Mutational analysis of a minibinder against an Acidobacteriota lipoyl-binding domain-containing protein

The target is a lipoyl-binding domain-containing protein from Acidobacteriota.

Target sequence: MKLTAEQNNEQHEIELTQNGSNLTAEIDGKKYEIEASELEPNVYLLKHENKIFQIFVAPNNKPSEPFTVTVGNHNFEIKIFNPKRLRGTGAESGQSEGASEIKTAMPGKVVRVLAEVGAEIKQGDGVIIVEAMKMQNEMKSPKDGVIKEIRFAEGATVNAGDILVVIE

Starting binder sequence: GRKEELIRSYLLQIWVLGKLAGFSDKDIKEMIEEFLEYVIKNGMSEKEIENFMENLVMMFMNNMGIEIDKEEARKIIELLRELLQ

The predicted pose of the binder on its target:
Amino acid sequence: MKLTAEQNNEQHEIELTQNGSNLTAEIDGKKYEIEASELEPNVYLLKHENKIFQIFVAPNNKPSEPFTVTVGNHNFEIKIFNPKRLRGTGAESGQSEGASEIKTAMPGKVVRVLAEVGAEIKQGDGVIIVEAMKMQNEMKSPKDGVIKEIRFAEGATVNAGDILVVIE
Amino acid sequence: GRKEELIRSYLLQIWVLGKLAGFSDKDIKEMIEEFLEYVIKNGMSEKEIENFMENLVMMFMNNMGIEIDKEEARKIIELLRELLQ
């Protein structure tokens, strides 16, 4: 995964590869092998070369806003640019490494499945339509990728929090 | 109690949003019934009801062609609460 980060008006190119808790990060041509875990919400433990860093990340309110990151007594403001935001989409979709999920926010019924497992899709493409509270909600892919799994068929009842589609 | 007052405020908000989105009175009544049934069936806490309402506001806005995030939904809920007192 490739990202651009901005700190102190300097941009850094970051390439991340994640396998479980292990991260390989290439930042401006330099590689780092990092073990990362989340201790509590917004609190992370990073291990690099047998050194341990406790990191607090203050939640941002919108995707375009910088994160406030605290390491020890130091605060950093880091803005993350997602390469998939080529035209400055207004919404940031948080993505765990490797996959994105389309979840329903409330109980409803699958009205139509617009794509098939194995289909290539682009960010913003409609994937599945769910009816809830008399409203049809066309749920769109948060990223470019391939549909790995569709867990519910047309006509199926879904509950709040159900994962409907997995996209890689 | 406060939970019942909160729910009453949300029912009024669903009515207003439903009218703005162009739903019939019959459809809005059904939406309100579904909201209440879900809240009661699941024994939802105030925080859970608030989160559900934020998602519902986002759906109403999307139905009108307006995408908003959760923070914007909260602001709309707060505005409607003040207006509808």

All structures and binding outcomes described here are computational predictions, not measurements.

1. The binder mutant N55F+L56F is predicted to bind more weakly than the starting design, which remains the current lead. In the binder's helix 3, N55 rests on target A105, and L56 on target M106 and M133. Adjacent phenylalanines may crowd this patch, but the mutant has no reliable pose in which to check.

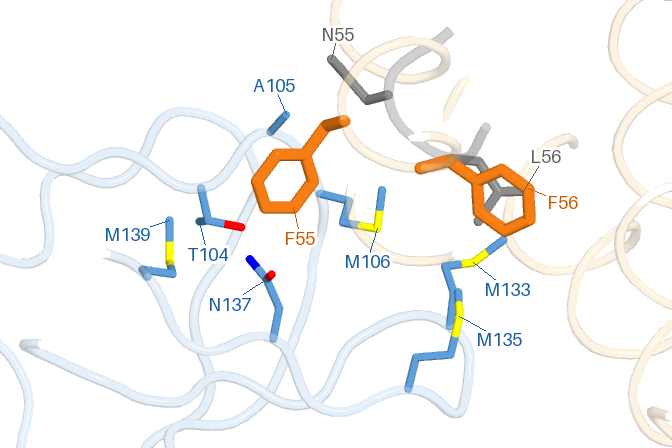
N55F+L56F near target A105, M106 and M133, with old side chains in gray, new ones in orange and target residues in blue. Throughout, dashed lines are the polar contacts of just the one model drawn; the text counts only contacts that most of the models share.

2. L56N+E72Q is predicted to impair binding and is set aside. No dependable pose emerges. Since E72 in helix 4 has no steady target contact, the likelier cause is the polar asparagine replacing a leucine that lay against target M106 and M133.

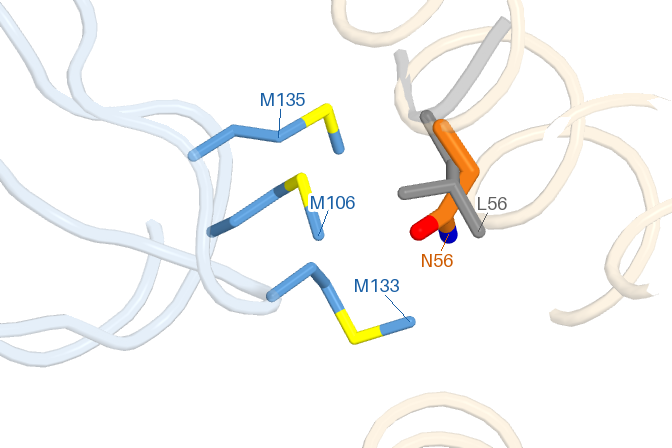
L56N beside target M106, M133 and M135.

3. L56F+M59W gives a large predicted gain and becomes the current lead. The pose shifts, and F56 adds target M135 to the leucine's contacts. W59, also in helix 3, keeps target M106, A132 and M135, extends to V130, N137 and M139, and hydrogen-bonds to the A132 backbone and, through its own backbone, to N137. Binder E34 gains a hydrogen bond to the target M133 backbone. Broad aromatic faces plausibly suit this methionine-rich surface, although neither mutation is tested alone.

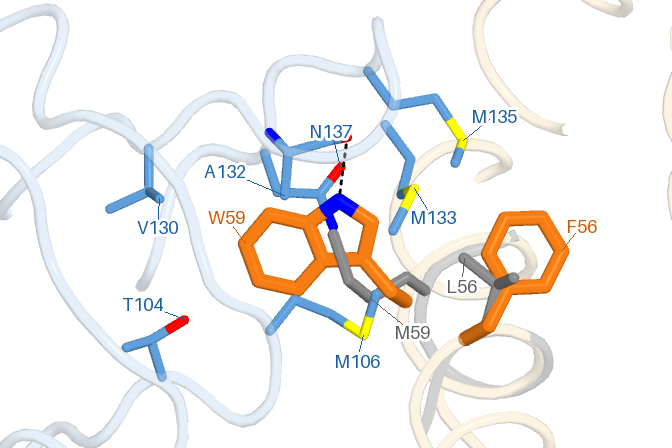
L56F+M59W among target M106, V130, A132, M133, M135 and N137, with the old binder laid onto the new pose.

4. F60V+N63D is predicted to be very damaging and is rejected. In helix 3, V60 still meets target M135, but D63 only grazes it and loses the asparagine's hydrogen bonds to target N137 and the Q136 backbone. The pose moves, and W59 loses its bond to target A132. Aspartate lacks the amide's hydrogen-bond donor, which may explain part of the loss.

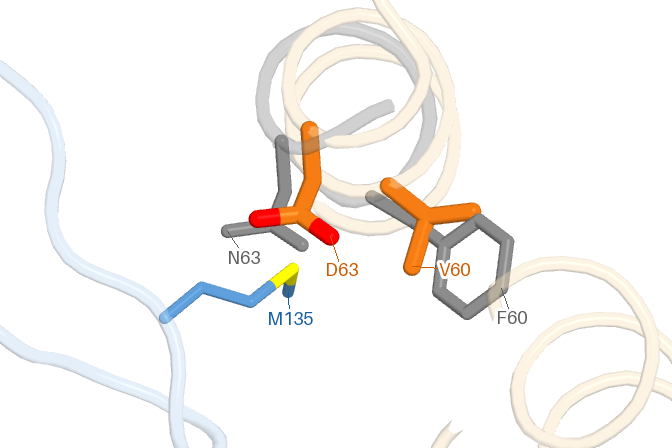
F60V+N63D beside target M135, with the old binder laid onto the new pose.

5. For Y38A+F52D, a large loss is predicted, and the current lead stands. Y38 in helix 2 and F52 in helix 3 both cover target P107, and F52 also reaches M106 and M133. The mutant cannot be placed with confidence, perhaps because a methyl group and a carboxylate are poor substitutes for rings on this nonpolar patch.

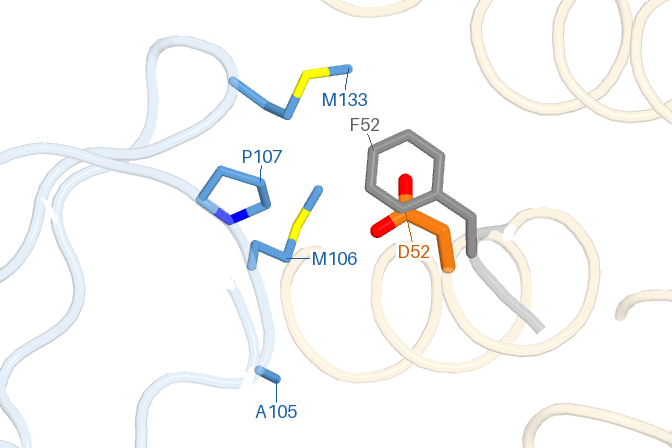
F52D near target A105, M106, P107 and M133.

6. Y38E+N55L is predicted to bind more weakly and is not kept. E38 still touches target P107, but L55 only brushes A105 and M106. Binder F52 loses target P107 and F56 loses M106, suggesting that the surrounding aromatic packing loosens.

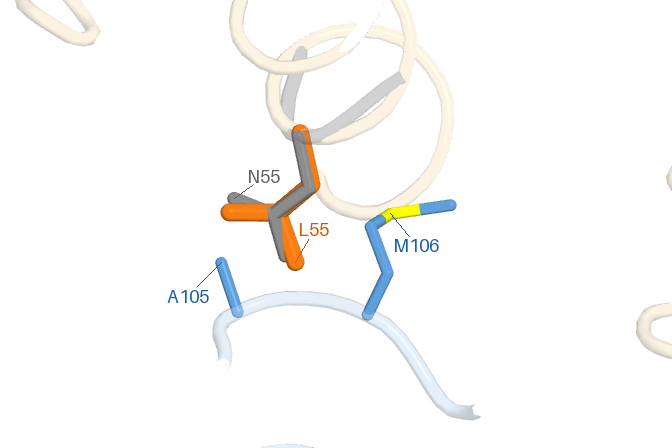
N55L beside target A105 and M106, with the old binder laid onto the new pose.

7. W59V+F60I is predicted to impair binding severely and is discarded. No reliable pose is found. Both new residues are β-branched and less suited to a helix, and valine is probably too short to span the target surface from M106 to M139 as tryptophan does.

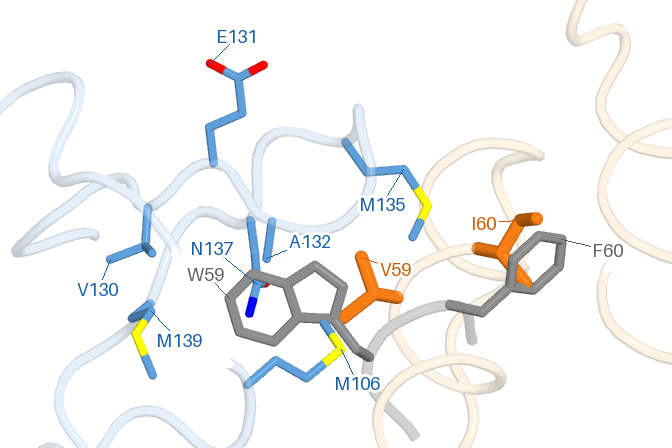
W59V+F60I near target M106, V130, A132, M135, N137 and M139.

8. F52Y+N62K is predicted to be advantageous and becomes the current lead. Y52 keeps target M106 and P107 but gives up M133, which binder I14 now touches. In helix 3, K62 lies against target N137, trading a hydrogen bond for packing. Binder D27 forms a salt bridge with target K134, which may contribute, but the contacts do not show which mutation is responsible.

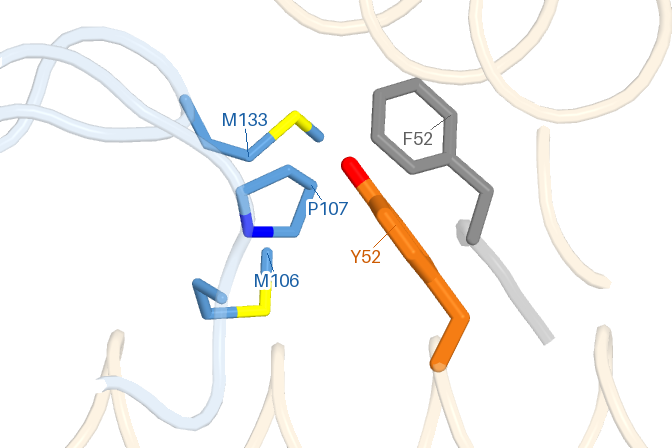
F52Y beside target M106, P107 and M133.

9. W59M+K62N brings a large predicted loss and is rejected. M59 picks up target M133 but loses V130, M139 and the tryptophan's hydrogen bonds, which in the current lead also reach the M135 backbone. N62 scarcely meets target N137, and binder N63 loses its bonds to that residue. A flexible methionine apparently cannot stand in for the rigid indole, though the reversion at 62 may add to the cost.

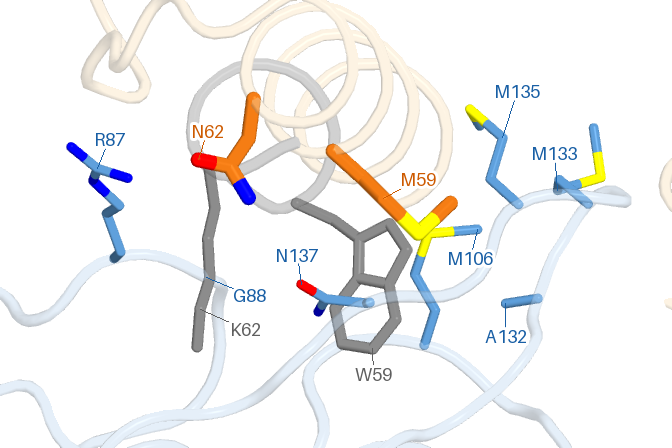
W59M+K62N with target M106, A132, M133, M135 and N137.

10. W59I+K62N is predicted to bind far more weakly, leaving the current lead in place. I59 retains only target M106, M135 and N137 and makes no hydrogen bonds, while N62 and N63 again lose their hold on N137. Hydrophobicity alone seems insufficient at position 59.

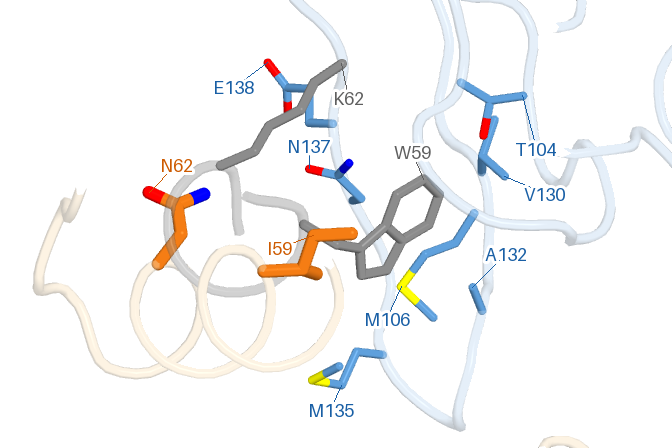
W59I+K62N near target M106, V130, A132, M135 and N137.

11. Y52G+W59L is predicted to be strongly damaging and is dropped. The mutant has no trustworthy pose. It removes both the ring over target P107 and the indole beside A132, and glycine may also destabilize helix 3.

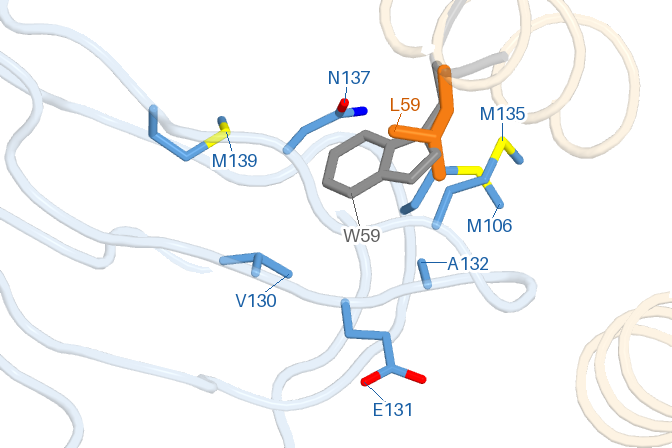
W59L near target M106, V130, A132, M135, N137 and M139, with the mutant laid onto the earlier design's pose.

12. A21K+I32M is predicted to improve binding and is carried forward as the current lead. A21 in helix 1 has no steady target contact, whereas K21 reaches target M135, presumably with the aliphatic part of its long side chain. Position 32 in helix 2 stays off the target, so any effect there is probably indirect. Binder F23, in a loop, gains packing on target K134 as E30 loses it. The new lysine contact is a plausible but unisolated source of the gain.

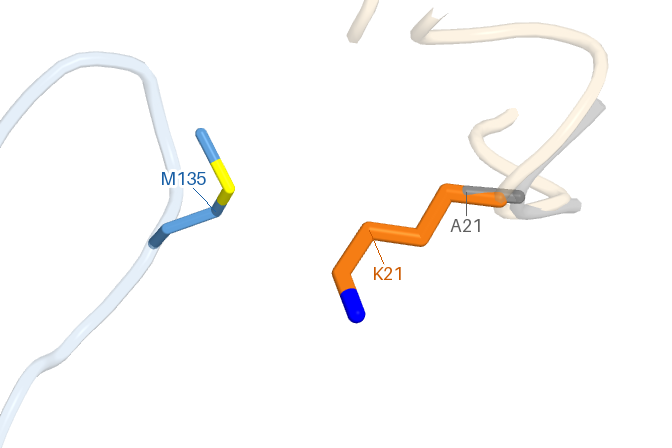
A21K beside target M135.

13. A predicted loss follows from E34D+K62E, which is not retained. E34 in helix 2 packs against target M133 and hydrogen-bonds to its backbone, while the shorter aspartate hardly reaches it. E62 still rests on target N137, but binder N63 loses its backbone hydrogen bond there. Both the shortening and the charge reversal could contribute.

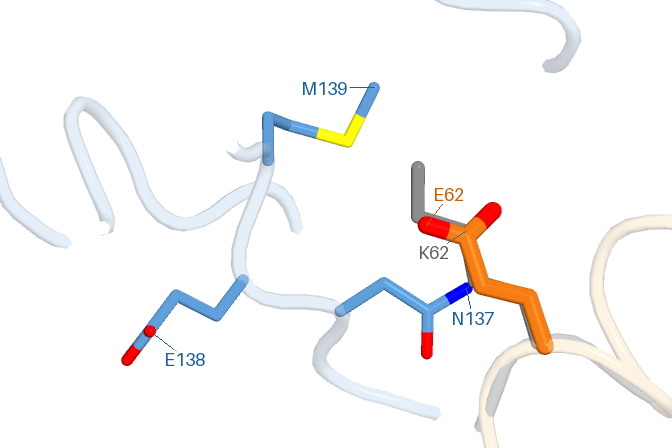
K62E beside target N137, E138 and M139, with the old binder laid onto the new pose.

14. K21L+E34D is predicted to bind much more weakly and is set aside. L21 has no steady contact with target M135, and D34 again falls short of M133. Binder N55 also loses its packing on target M106 and its hydrogen bond to the A105 backbone. Side-chain length appears to matter at both mutated positions.

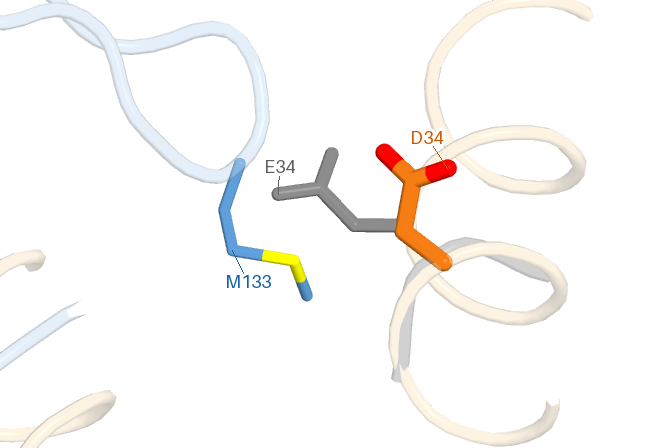
E34D beside target M133, with the old binder laid onto the new pose.

15. N55M+F56V is predicted to impair binding greatly, and the current lead is unchanged. M55 keeps target M106 but loses A105, including the backbone hydrogen bond. V56 also touches only M106, probably being too small to bridge to M133 and M135, and binder K21 comes away from M135.

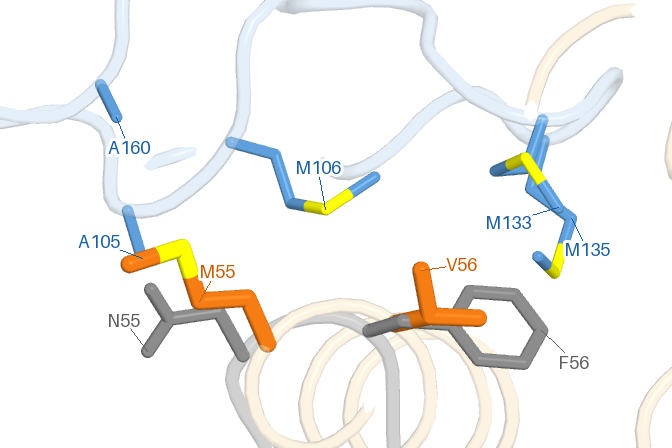
N55M+F56V among target A105, M106, M133, M135 and A160.

16. With N55Y+W59F, the predicted loss is large, and the mutant is rejected. Y55 rests on target A105 without hydrogen-bonding to it. F59 preserves much of the tryptophan's packing but misses target V130 and M139 and, lacking the indole NH, makes no bonds to the A132 or M135 backbone. Binder I14 and K21 also lose their target contacts.

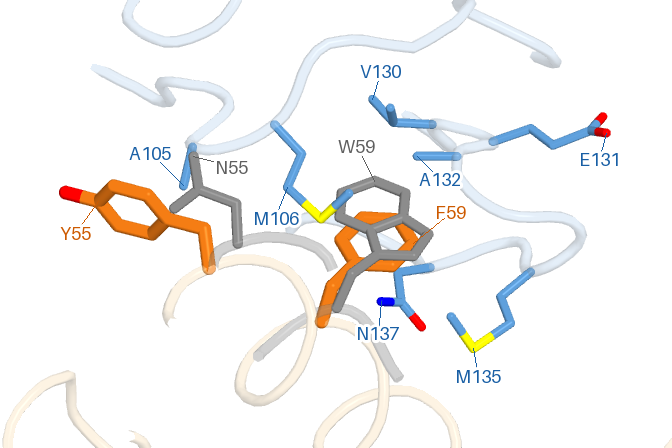
N55Y+W59F near target A105, M106, V130, A132, M135 and N137.

17. W59I+N63I is predicted to be highly damaging and is discarded. I59 shows the same reduced footprint as before, and I63 keeps target M135 but forms no hydrogen bonds to Q136 or N137. The likely cost is the loss of polar anchoring along this target strand, together with reduced packing.

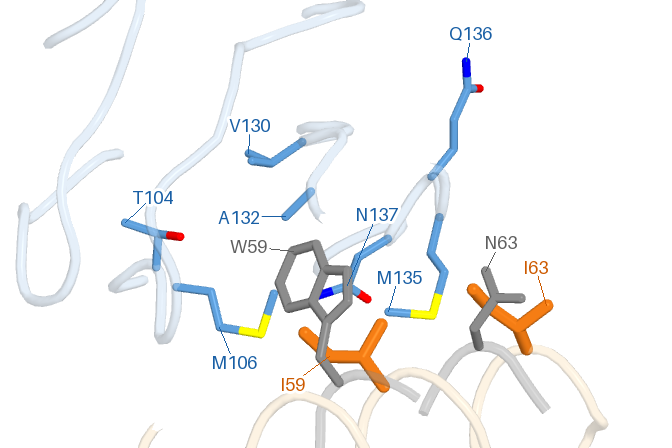
W59I+N63I near target M106, V130, A132, M135, Q136 and N137.

18. W59F+K62E is predicted to bind far more weakly and is not adopted. E62 gains a hydrogen bond to target N137, but F59 again lacks the indole's reach and side-chain hydrogen bonding, and binder N63 loses its backbone bond to N137. K62E accompanies a smaller loss in mutant 13, where W59 is intact, which implicates the tryptophan replacement here.

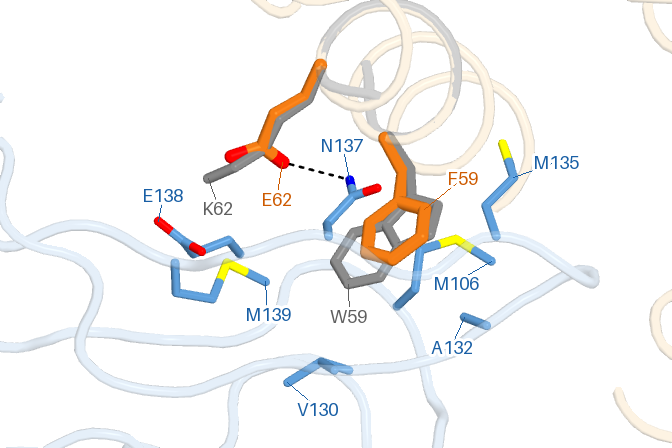
W59F+K62E near target M106, A132, M135, N137 and E138, with the old binder laid onto the new pose.

The best design overall is mutant 12, which carries A21K+I32M+F52Y+L56F+M59W+N62K. It has a confidently modelled interface and is predicted to bind far more tightly than the starting design.

Final binder sequence: GRKEELIRSYLLQIWVLGKLKGFSDKDIKEMMEEFLEYVIKNGMSEKEIENYMENFVMWFMKNMGIEIDKEEARKIIELLRELLQ

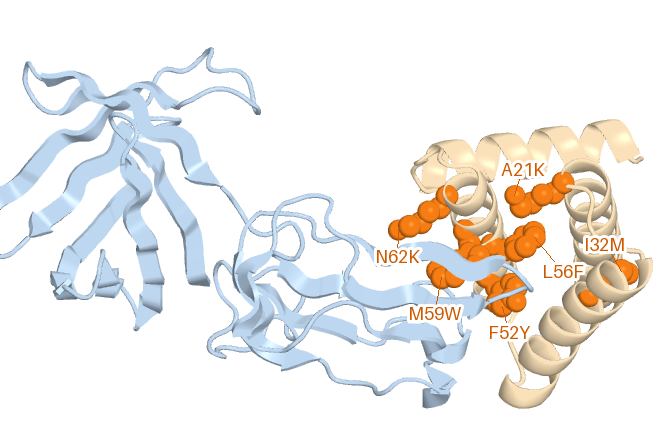
The final complex, with the target in pale blue, the binder in pale orange and side chains that differ from the start as orange spheres.

Against this target, the predictions favor aromatic cover of M106, P107, M133 and M135, supported by hydrogen bonds to the target backbone. Binder helix 3 carries most of the interface. Tryptophan at 59 combines broad packing with hydrogen bonding, and every mutant replacing it shows a large predicted loss. Around it, the favored residues are phenylalanine at 56 and 60 and tyrosine at 38 and 52.

At the margins, the predictions favor binder asparagines at 55 and 63 for bonding to target A105, Q136 and N137, and glutamate at 34 for reaching M133. Long lysines at 21 and 62 lie against target M135 and N137, while binder D27 and E30 pair with target K134. The changes to avoid are shrinking the aromatic residues, shortening E34, and exchanging N55 or N63 for hydrophobic or acidic side chains of the kinds tried. Because all mutations are made in pairs, these position-by-position preferences remain inferences.